Interface swaps in a minibinder against a phage SWIM-type domain-containing protein

The target was a SWIM-type domain-containing protein from an uncultured Caudovirales phage.

Target sequence: MKGAPSMPDWRTLQLFLENDGVHEVEADSEDYQKMRCTCPMYKSGRRCKHMRYVRKRLEENGGTYSIQIPSEVADDVVVSAMKDPAVFRQFIIDHAKIEVIE

Starting binder sequence: QKEKIISVLKKIKNYKPFDFGLGKNKNKNIEENYFFKTEKGFYLLFEKKNGKYLLFGFIYKKESEISLHIIFIEAKSEEEALEKLKEKIEKILQ

A model of the two together, with the target as the first chain:
């Protein structure tokens, strides 16, 4: 795959709670301006409020996205999640604060 | 590589790395990663992927919460990437 159009390496940044369930915004690790969301608005090809929220925070913080996690989460759990993207996604699902946009 | 990263991190105000480990790559697209622990519970994972430099996470512990900072860095050299990393961490810690 090197040298071909790259497949994004999606990293989960934020979960959002909506009436129809929980939605996930992901960004490409090599280019955070490449984002996707699981919500129906995004899947229909429209710009969604979840992506706007994440993009705004990234731009305001110069490419940094900050997530709050309960302090009782063990250090070794956090470190393990940082080493493996699939574990990281599950870690965000299990522990990260879920946002609500009005 | 490791020594350069440690050198840059030691310049960061209020950051004293004293526990150091190298993580093994579990992601096929990651060329290198590093993590550090400080006496204040800071953790840093520095990933190198496809010749680019990425920081996947910087962790800052407070009494009641853990702040996980995912820092995207695009740079053309290791030196540029480490300088950007230092700047971003200093901003977080101020």
């Amino acid at each position: 795959m090197k040298g071909a159009p790259s497949m994004p390496d999606w990293r989960t940044l934020q979960l959002f709670l909506e009436n129809d369930g929980v939605h996930e915004v992901e960004a490409d690790s090599e280019d955070y301006q490449k984002m996707r969301c699981t919500c129906p608005m995004y899947k229909s090809g429209r710009r969604c409020k979840h992506m706007r929220y994440v993009r705004k925070r990234l731009e305001e913080n110069g490419g940094t996205y900050s997530i709050q996690i309960p302090s009782e989460v063990a250090d070794d759990v956090v470190v393990s999640a940082m080493k493996d993207p699939a574990v990281f996604r599950q870690f965000i699902i299990d522990h990260a604060k879920i946002e609500v946009i009005e | 590589q490791k020594e350069k990263i440690i050198s840059v991190l030691k310049k960061i105000k209020n950051y004293k790395p004293f526990d150091f480990g190298l993580g093994k790559n579990k992601n096929k697209n990651i060329e290198e990663n590093y993590f550090f622990k400080t006496e204040k519970g800071f953790y840093l994972l520095f990933e190198k992927k496809n010749g680019k430099y990425l920081l996947f996470g910087f962790i800052y512990k407070k009494e009641s919460e853990i702040s996980l900072h995912i820092i995207f860095i695009e740079a053309k050299s290791e030196e540029e990437a480490l300088e950007k990393l230092k700047e971003k961490i200093e901003k977080i810690l101020q």

All structures were predicted, and each binding outcome was computed from them rather than measured.

1. The first candidate was E47Q/K62M/K88Y. In the starting binder, Glu47 formed a salt bridge with target Arg11, Lys62 grazed target Ser71, and Lys88 hydrogen-bonded to the backbone of target Gly62. The modelled interaction got much weaker, and no reliable complex emerged. Losing the salt bridge or the backbone bond may have contributed, but the effects could not be separated.

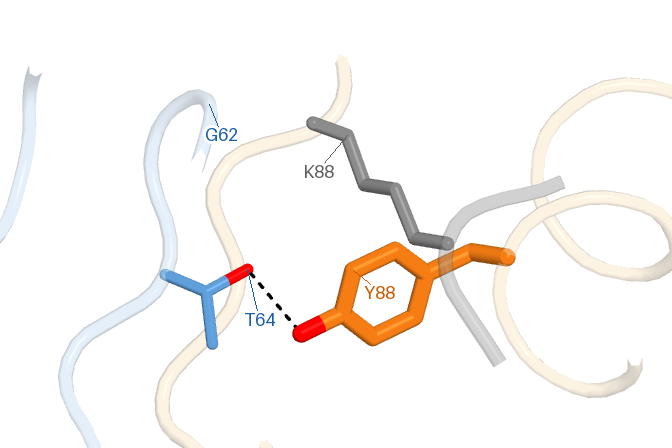
K88Y near target Gly62 and Thr64, with the old side chain in gray, the new one in orange and target residues in blue. Each close-up shows one of several predicted models, with close polar atoms joined by dashes; the text follows the consensus of the predictions, so the two can differ.

2. E47V/S67K/F72K changed binder Glu47 again, along with Ser67, which hydrogen-bonded to target Gln68, and Phe72, which lay against target Ser29, Tyr32, Leu58 and Gly63. Predicted affinity was far lower than for the parent sequence. The binder could not be placed with confidence, perhaps because a charged lysine suited the partly hydrophobic site of Phe72 poorly.

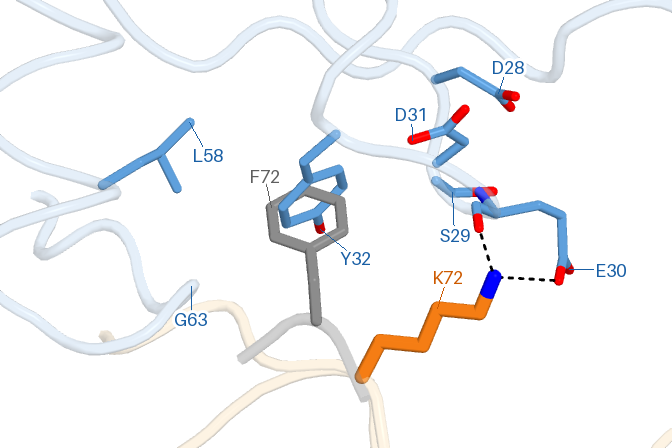
F72K among target Ser29, Tyr32, Leu58 and Gly63.

3. Next came I59F/L68P/K88R. Binder Ile59 touched target Val78 and Met82, Leu68 paired its backbone with target Ile67 and touched target Phe88, and Lys88 bonded to target Gly62. The candidate was predicted to bind far worse and had no dependable pose. Proline lacks a backbone amide hydrogen, so it plausibly disrupted strand pairing between the proteins.

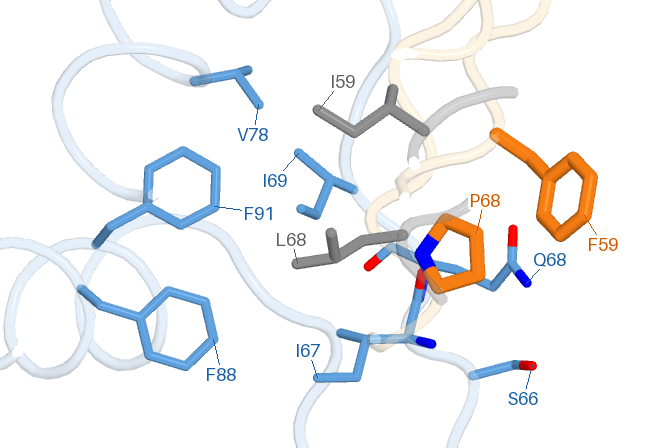
L68P and I59F, overlaid on the parent pose, near target Ile67, Val78 and Phe88.

4. L54F/I92A replaced binder Leu54, a strand residue resting on target Ser29, and Ile92, a helix residue that brushed target Thr64. The pair was predicted to impair binding. The docking was uncertain, leaving crowding by the larger ring and lost packing around the helix as possible causes.

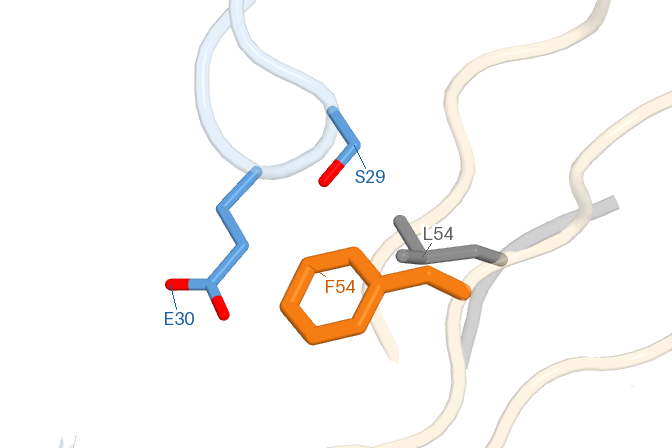
L54F beside target Ser29 and Glu30.

5. In E65Y/L68K/F72K, the swaps fell on binder Glu65, a loop residue skimming target Gln68, Ile69 and Ser71, and on Leu68 and Phe72, whose backbones paired with target Ile67 and Gly63. The modelled interaction became far weaker. No convincing complex formed, probably because burying lysines in place of hydrophobic side chains is costly.

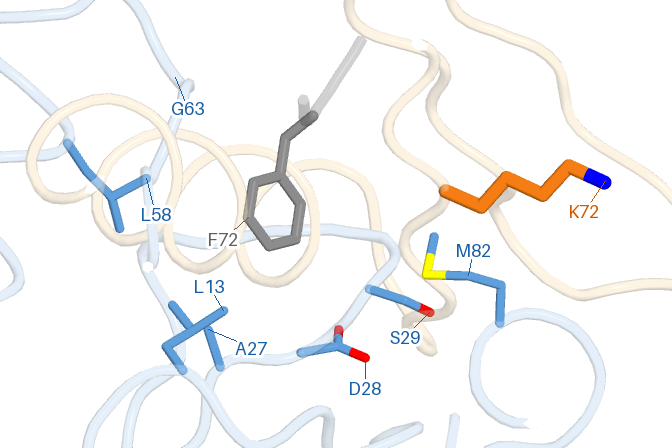
F72K, superimposed on the parent pose, with target Leu13, Ser29, Leu58 and Gly63.

6. Candidate K26Q/I66V/F72K altered binder Lys26, which touched target Asp84, Ile66, which lay along target Ile69, Pro70 and Ser71, and Phe72, next to target Tyr32. It was predicted to bind much worse. Its placement was unreliable, and the recurrence of F72K with different companions pointed toward loss of the aromatic ring as a cause.

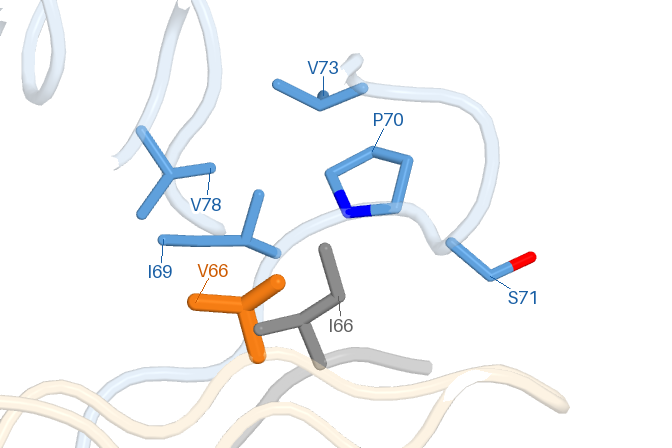
I66V, laid over the parent pose, near target Ile69, Pro70 and Ser71.

7. E65F/I66V/F72K combined the same swaps at binder Ile66 and Phe72 with one at Glu65, which lightly touched the target around Gln68. Predicted affinity was again far lower, with no trustworthy pose. A phenylalanine added in the loop evidently did not make up for the changes along the strand.

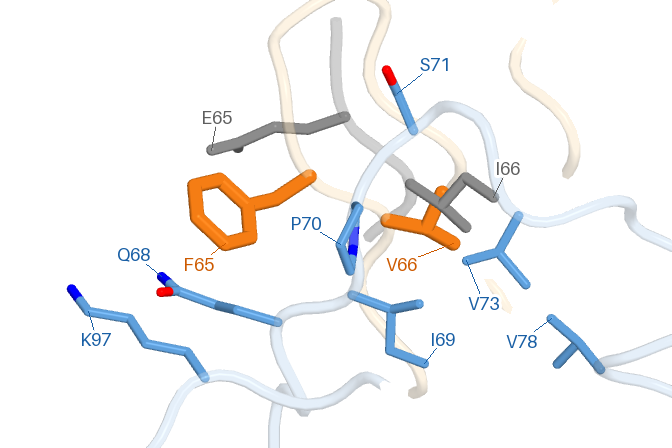
I66V and E65F with target Gln68, Ile69, Pro70 and Ser71.

8. L45K/K49P/F56D involved other strands of the binder. Leu45 touched target Met82, Phe56 touched target Arg11, Met82 and Phe88, and Lys49 formed a salt bridge with target Asp9. The modelled interaction got weaker, and the binding geometry was unresolved. New charges beside target Met82 and a proline within a strand were both plausible liabilities.

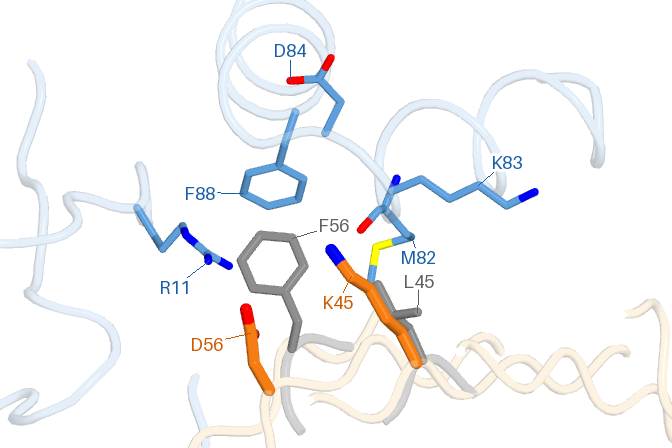
F56D and L45K, overlaid on the parent pose, near target Arg11, Met82 and Phe88.

9. F35I/Y43W/L54E replaced binder Phe35, against target Lys83, Tyr43, which hydrogen-bonded to target Asp75 and touched target Val79, and Leu54, against target Ser29. This set was predicted to impair binding. No reliable contacts could be read, though tryptophan lacks the tyrosine hydroxyl, and the new glutamate may have been repelled by target Glu30.

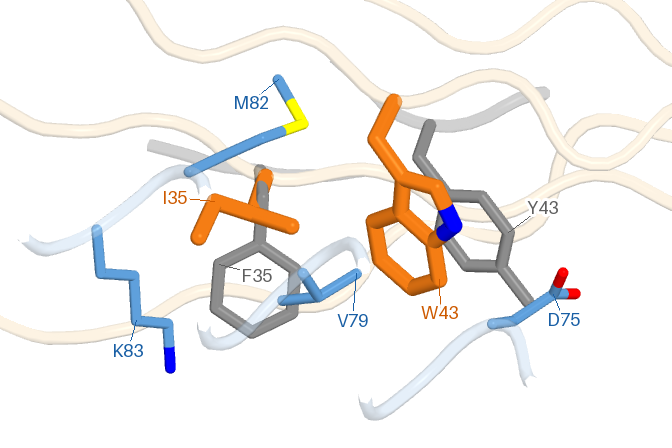
Y43W and F35I beside target Asp75, Val79, Met82 and Lys83.

10. G23R/F56M/I66V changed binder Gly23, which grazed target Lys83, Phe56, against target Arg11, Met82 and Phe88, and Ile66, paired with target Ile69. Predicted affinity was essentially unchanged, and the starting design remained the parent sequence. Binder Met56 still reached target Arg11 and Phe88 but not Met82. Binder Val66 kept the backbone pairing but lost target Pro70, and binder Ser64 lost a hydrogen bond to target Ser71. Conservative hydrophobic swaps thus seemed tolerable here, making I66V an unlikely cause of the earlier losses.

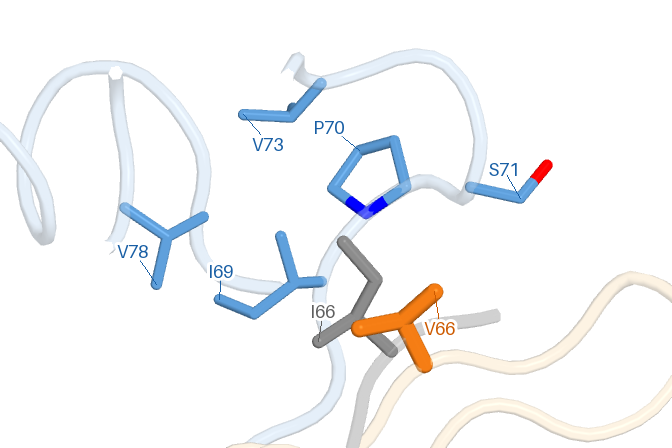
I66V alongside target Ile69, Pro70 and Ser71.

11. Candidate E65Y/L68K/K88I swapped binder Glu65, loosely touching target Gln68, Leu68, against target Ile67 and Phe88, and Lys88, bonded to target Gly62. It was predicted to bind far worse. No credible complex appeared even with binder Phe72 intact. A charge at position 68 was a likely reason, although every candidate lacking Lys88 had also fared badly.

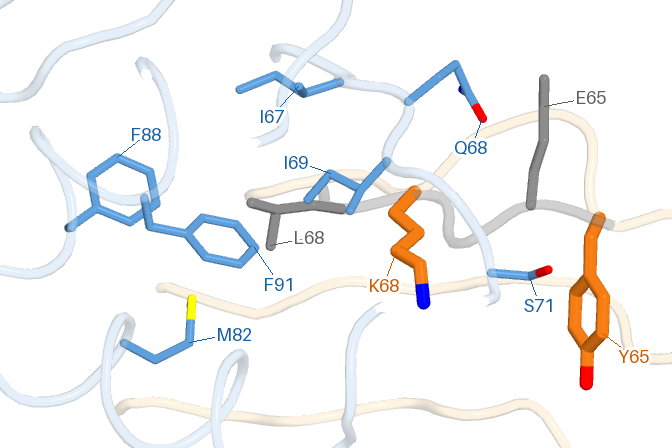
L68K and E65Y, superimposed on the parent pose, with target Ile67, Gln68 and Phe88.

12. Y60N/S64E lay within one binder loop, where Tyr60 had no persistent target contact and Ser64 made backbone hydrogen bonds with target Ser71. The modelled interaction got stronger, and this candidate became the parent sequence. Binder Asn60 had no steady partner either, while Glu64 kept a bond to target Ser71 but lost the backbone-to-backbone pairing. Binder Phe56 also lost its packing against target Met82 and Phe88. These contacts did not explain the gain.

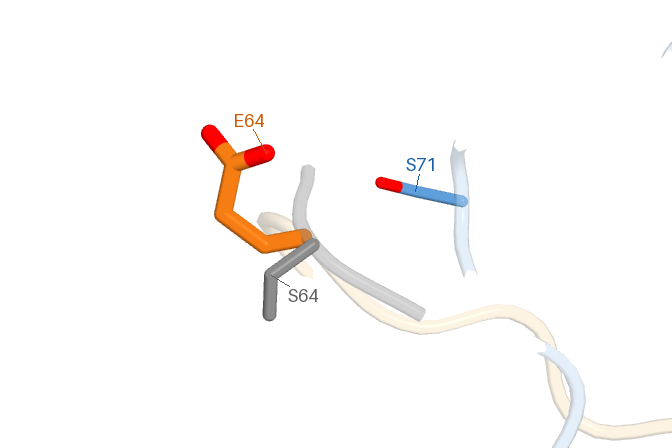
S64E next to target Ser71.

13. L45F/K52R was made on the new parent sequence, in which Leu45 touched target Met82 and Lys83, and Lys52 had no lasting contact. Predicted binding stayed about level, so the swaps were not kept. Binder Phe45 rested on target Val79 and Met82, while binder Ile59 lost contact with that methionine. The larger ring appeared to redistribute hydrophobic packing without adding to it.

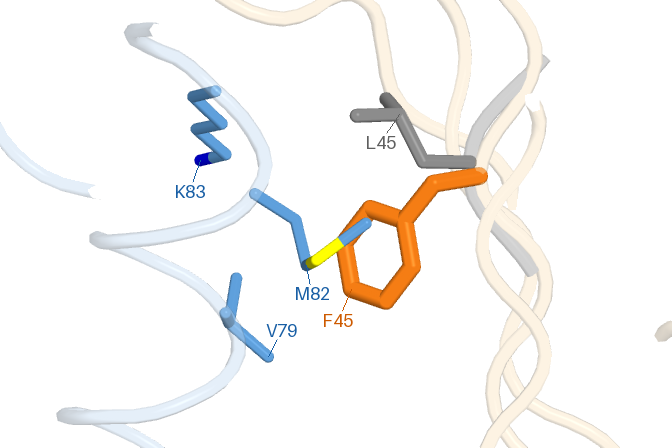
L45F with target Val79, Met82 and Lys83.

14. N33E/K49R/E65P replaced binder Asn33, which brushed target Lys83, Lys49, salt-bridged to target Asp9, and Glu65, now resting on target Gln68. Predicted affinity was far higher, and all three swaps were carried forward. Binder Arg49 kept the salt bridge and also lay against target Ser29 and Glu30, despite the nearby positive charge of target Arg11. Binder Glu33 and Pro65 made only glancing contacts. Elsewhere in the binder, Asn27 gained a hydrogen bond to target Asp9, Phe56 regained target Met82 and Phe58 reached target Asp75, while Ile59 and Glu64 lost contacts. Arginine's broad charged group may have suited the acidic patch, and proline may have stiffened the loop, but neither effect was isolated.

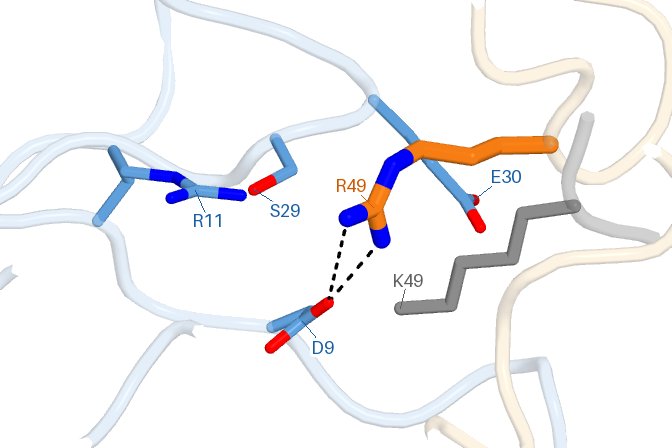
K49R among target Asp9, Arg11, Ser29 and Glu30.

15. F35A/F58W/F72N exchanged three binder phenylalanines. Phe35 touched target Val79 and Lys83, Phe58 covered target Asp75, Val78, Val79 and Met82, and Phe72 met target Ser29, Tyr32 and Leu58. The swaps were predicted to impair binding severely, and the pose was left in doubt. Alanine and asparagine probably gave up too much hydrophobic surface, and tryptophan may have been too bulky.

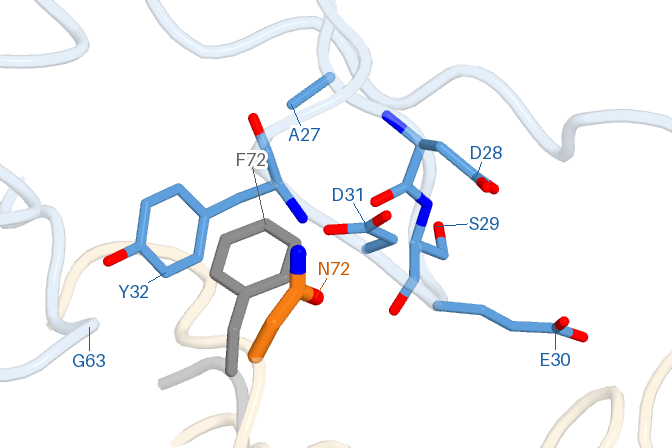
F72N, laid over the parent pose, near target Ser29, Tyr32 and Gly63.

16. K26M/P65L/I66N changed binder Lys26, now without a steady partner, Pro65, which skimmed target Gln68, Ile69 and Ser71, and Ile66, against target Ile69 and Ser71. The modelled interaction got much weaker. Binder Met26 made no lasting contact, Leu65 remained peripheral, and Asn66 kept the backbone pairing and the same neighbours. Binder Lys61 gained a salt bridge to target Asp75, but Asn27 lost its bond to target Asp9, and Arg49 lost target Ser29 and Glu30. A polar amide against target Ile69, or a looser loop, could have been responsible.

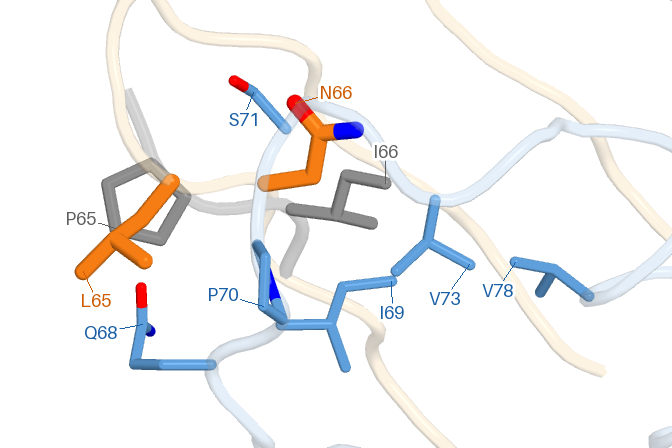
I66N and P65L beside target Gln68, Ile69, Pro70 and Ser71.

17. In I66V/F72K/K84S, the original binder residues were Ile66, paired with target Ile69, Phe72, against target Tyr32 and Leu58, and Lys84, a helix residue with no consistent contact. The candidate was predicted to bind far worse and could not be docked reliably. Since I66V had seemed tolerable in candidate 10, F72K was again the likeliest cause.

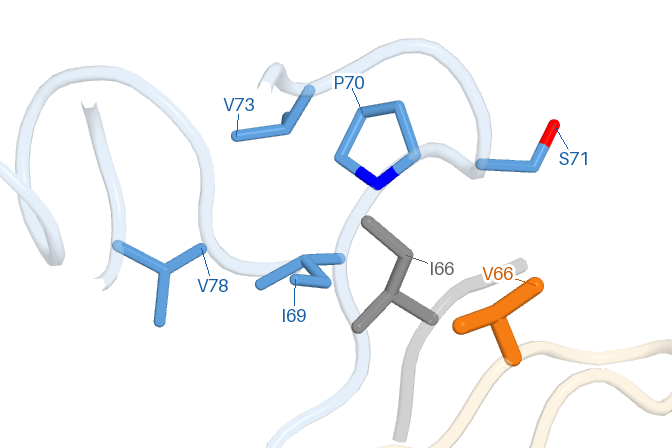
I66V near target Ile69, Ser71, Val73 and Val78.

18. Y15F/F35L/E47Q altered binder Tyr15, which had no stable target contact, Phe35, against target Val79 and Lys83, and Glu47, which by now only grazed target Arg11 and Met82. The set was predicted to improve binding and gave the new parent sequence. Binder Gln47 hydrogen-bonded to the backbone of target Lys83, Leu35 kept target Val79, and Phe15 had no steady partner. Binder Glu33 gained a salt bridge with target Lys83, possibly because the smaller leucine left room. E47Q had also been in candidate 1, so its effect may have depended on context or been outweighed there.

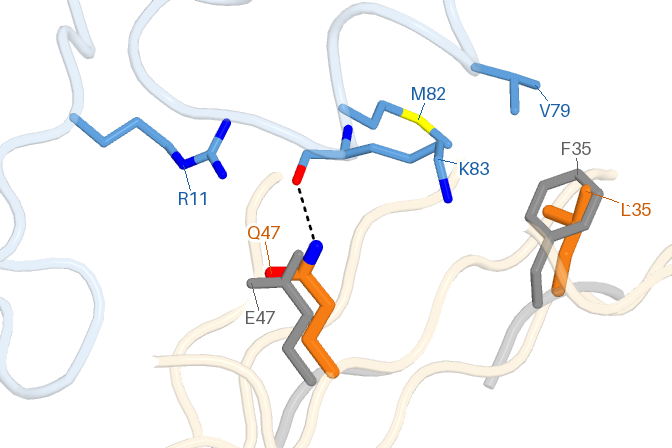
F35L and E47Q with target Arg11, Val79, Met82 and Lys83.

Candidate 18 was the best design overall. It carried Y15F/N33E/F35L/E47Q/K49R/Y60N/S64E/E65P, and its predicted affinity was far higher than that of the starting binder.

Final binder sequence: QKEKIISVLKKIKNFKPFDFGLGKNKNKNIEEEYLFKTEKGFYLLFQKRNGKYLLFGFINKKEEPISLHIIFIEAKSEEEALEKLKEKIEKILQ

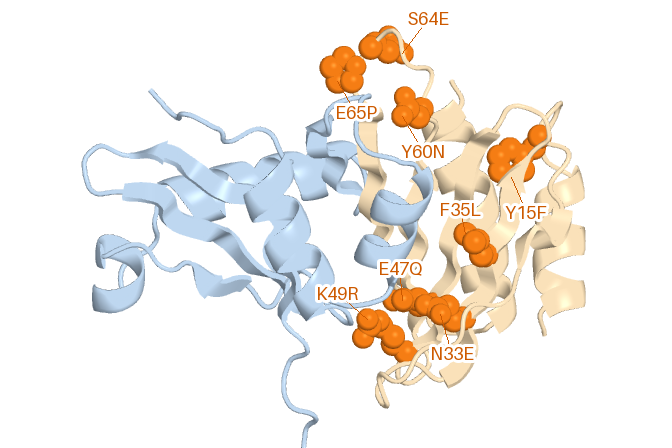
The whole final complex, with the target in pale blue, the binder in pale orange and side chains that differ from the start as orange spheres.

The predictions favored a binder strand whose positions 66, 68, 70 and 72 paired with the backbone of target Ile69, Ile67, Tyr65 and Gly63. Its side chains there were hydrophobic: isoleucine or valine at 66, leucine at 68 and isoleucine at 70 against target Phe88, and phenylalanine at 72 against target Tyr32 and Leu58. Binder Leu35, Tyr43, Leu45, Phe56 and Phe58 supplied a second, largely nonpolar surface over the target helix bearing Val79 and Met82.

Around this core, the favored design placed binder Arg49 at target Asp9, Glu33 and Gln47 at target Lys83, and Lys88 at target Gly62, with Asn60, Glu64 and Pro65 in the loop before the pairing strand. The predictions argued against charged or polar side chains at binder positions 66, 68 and 72, charges at 45 and 56, and proline within the strands. Because every swap was made in combination, these preferences at single positions remained inferences.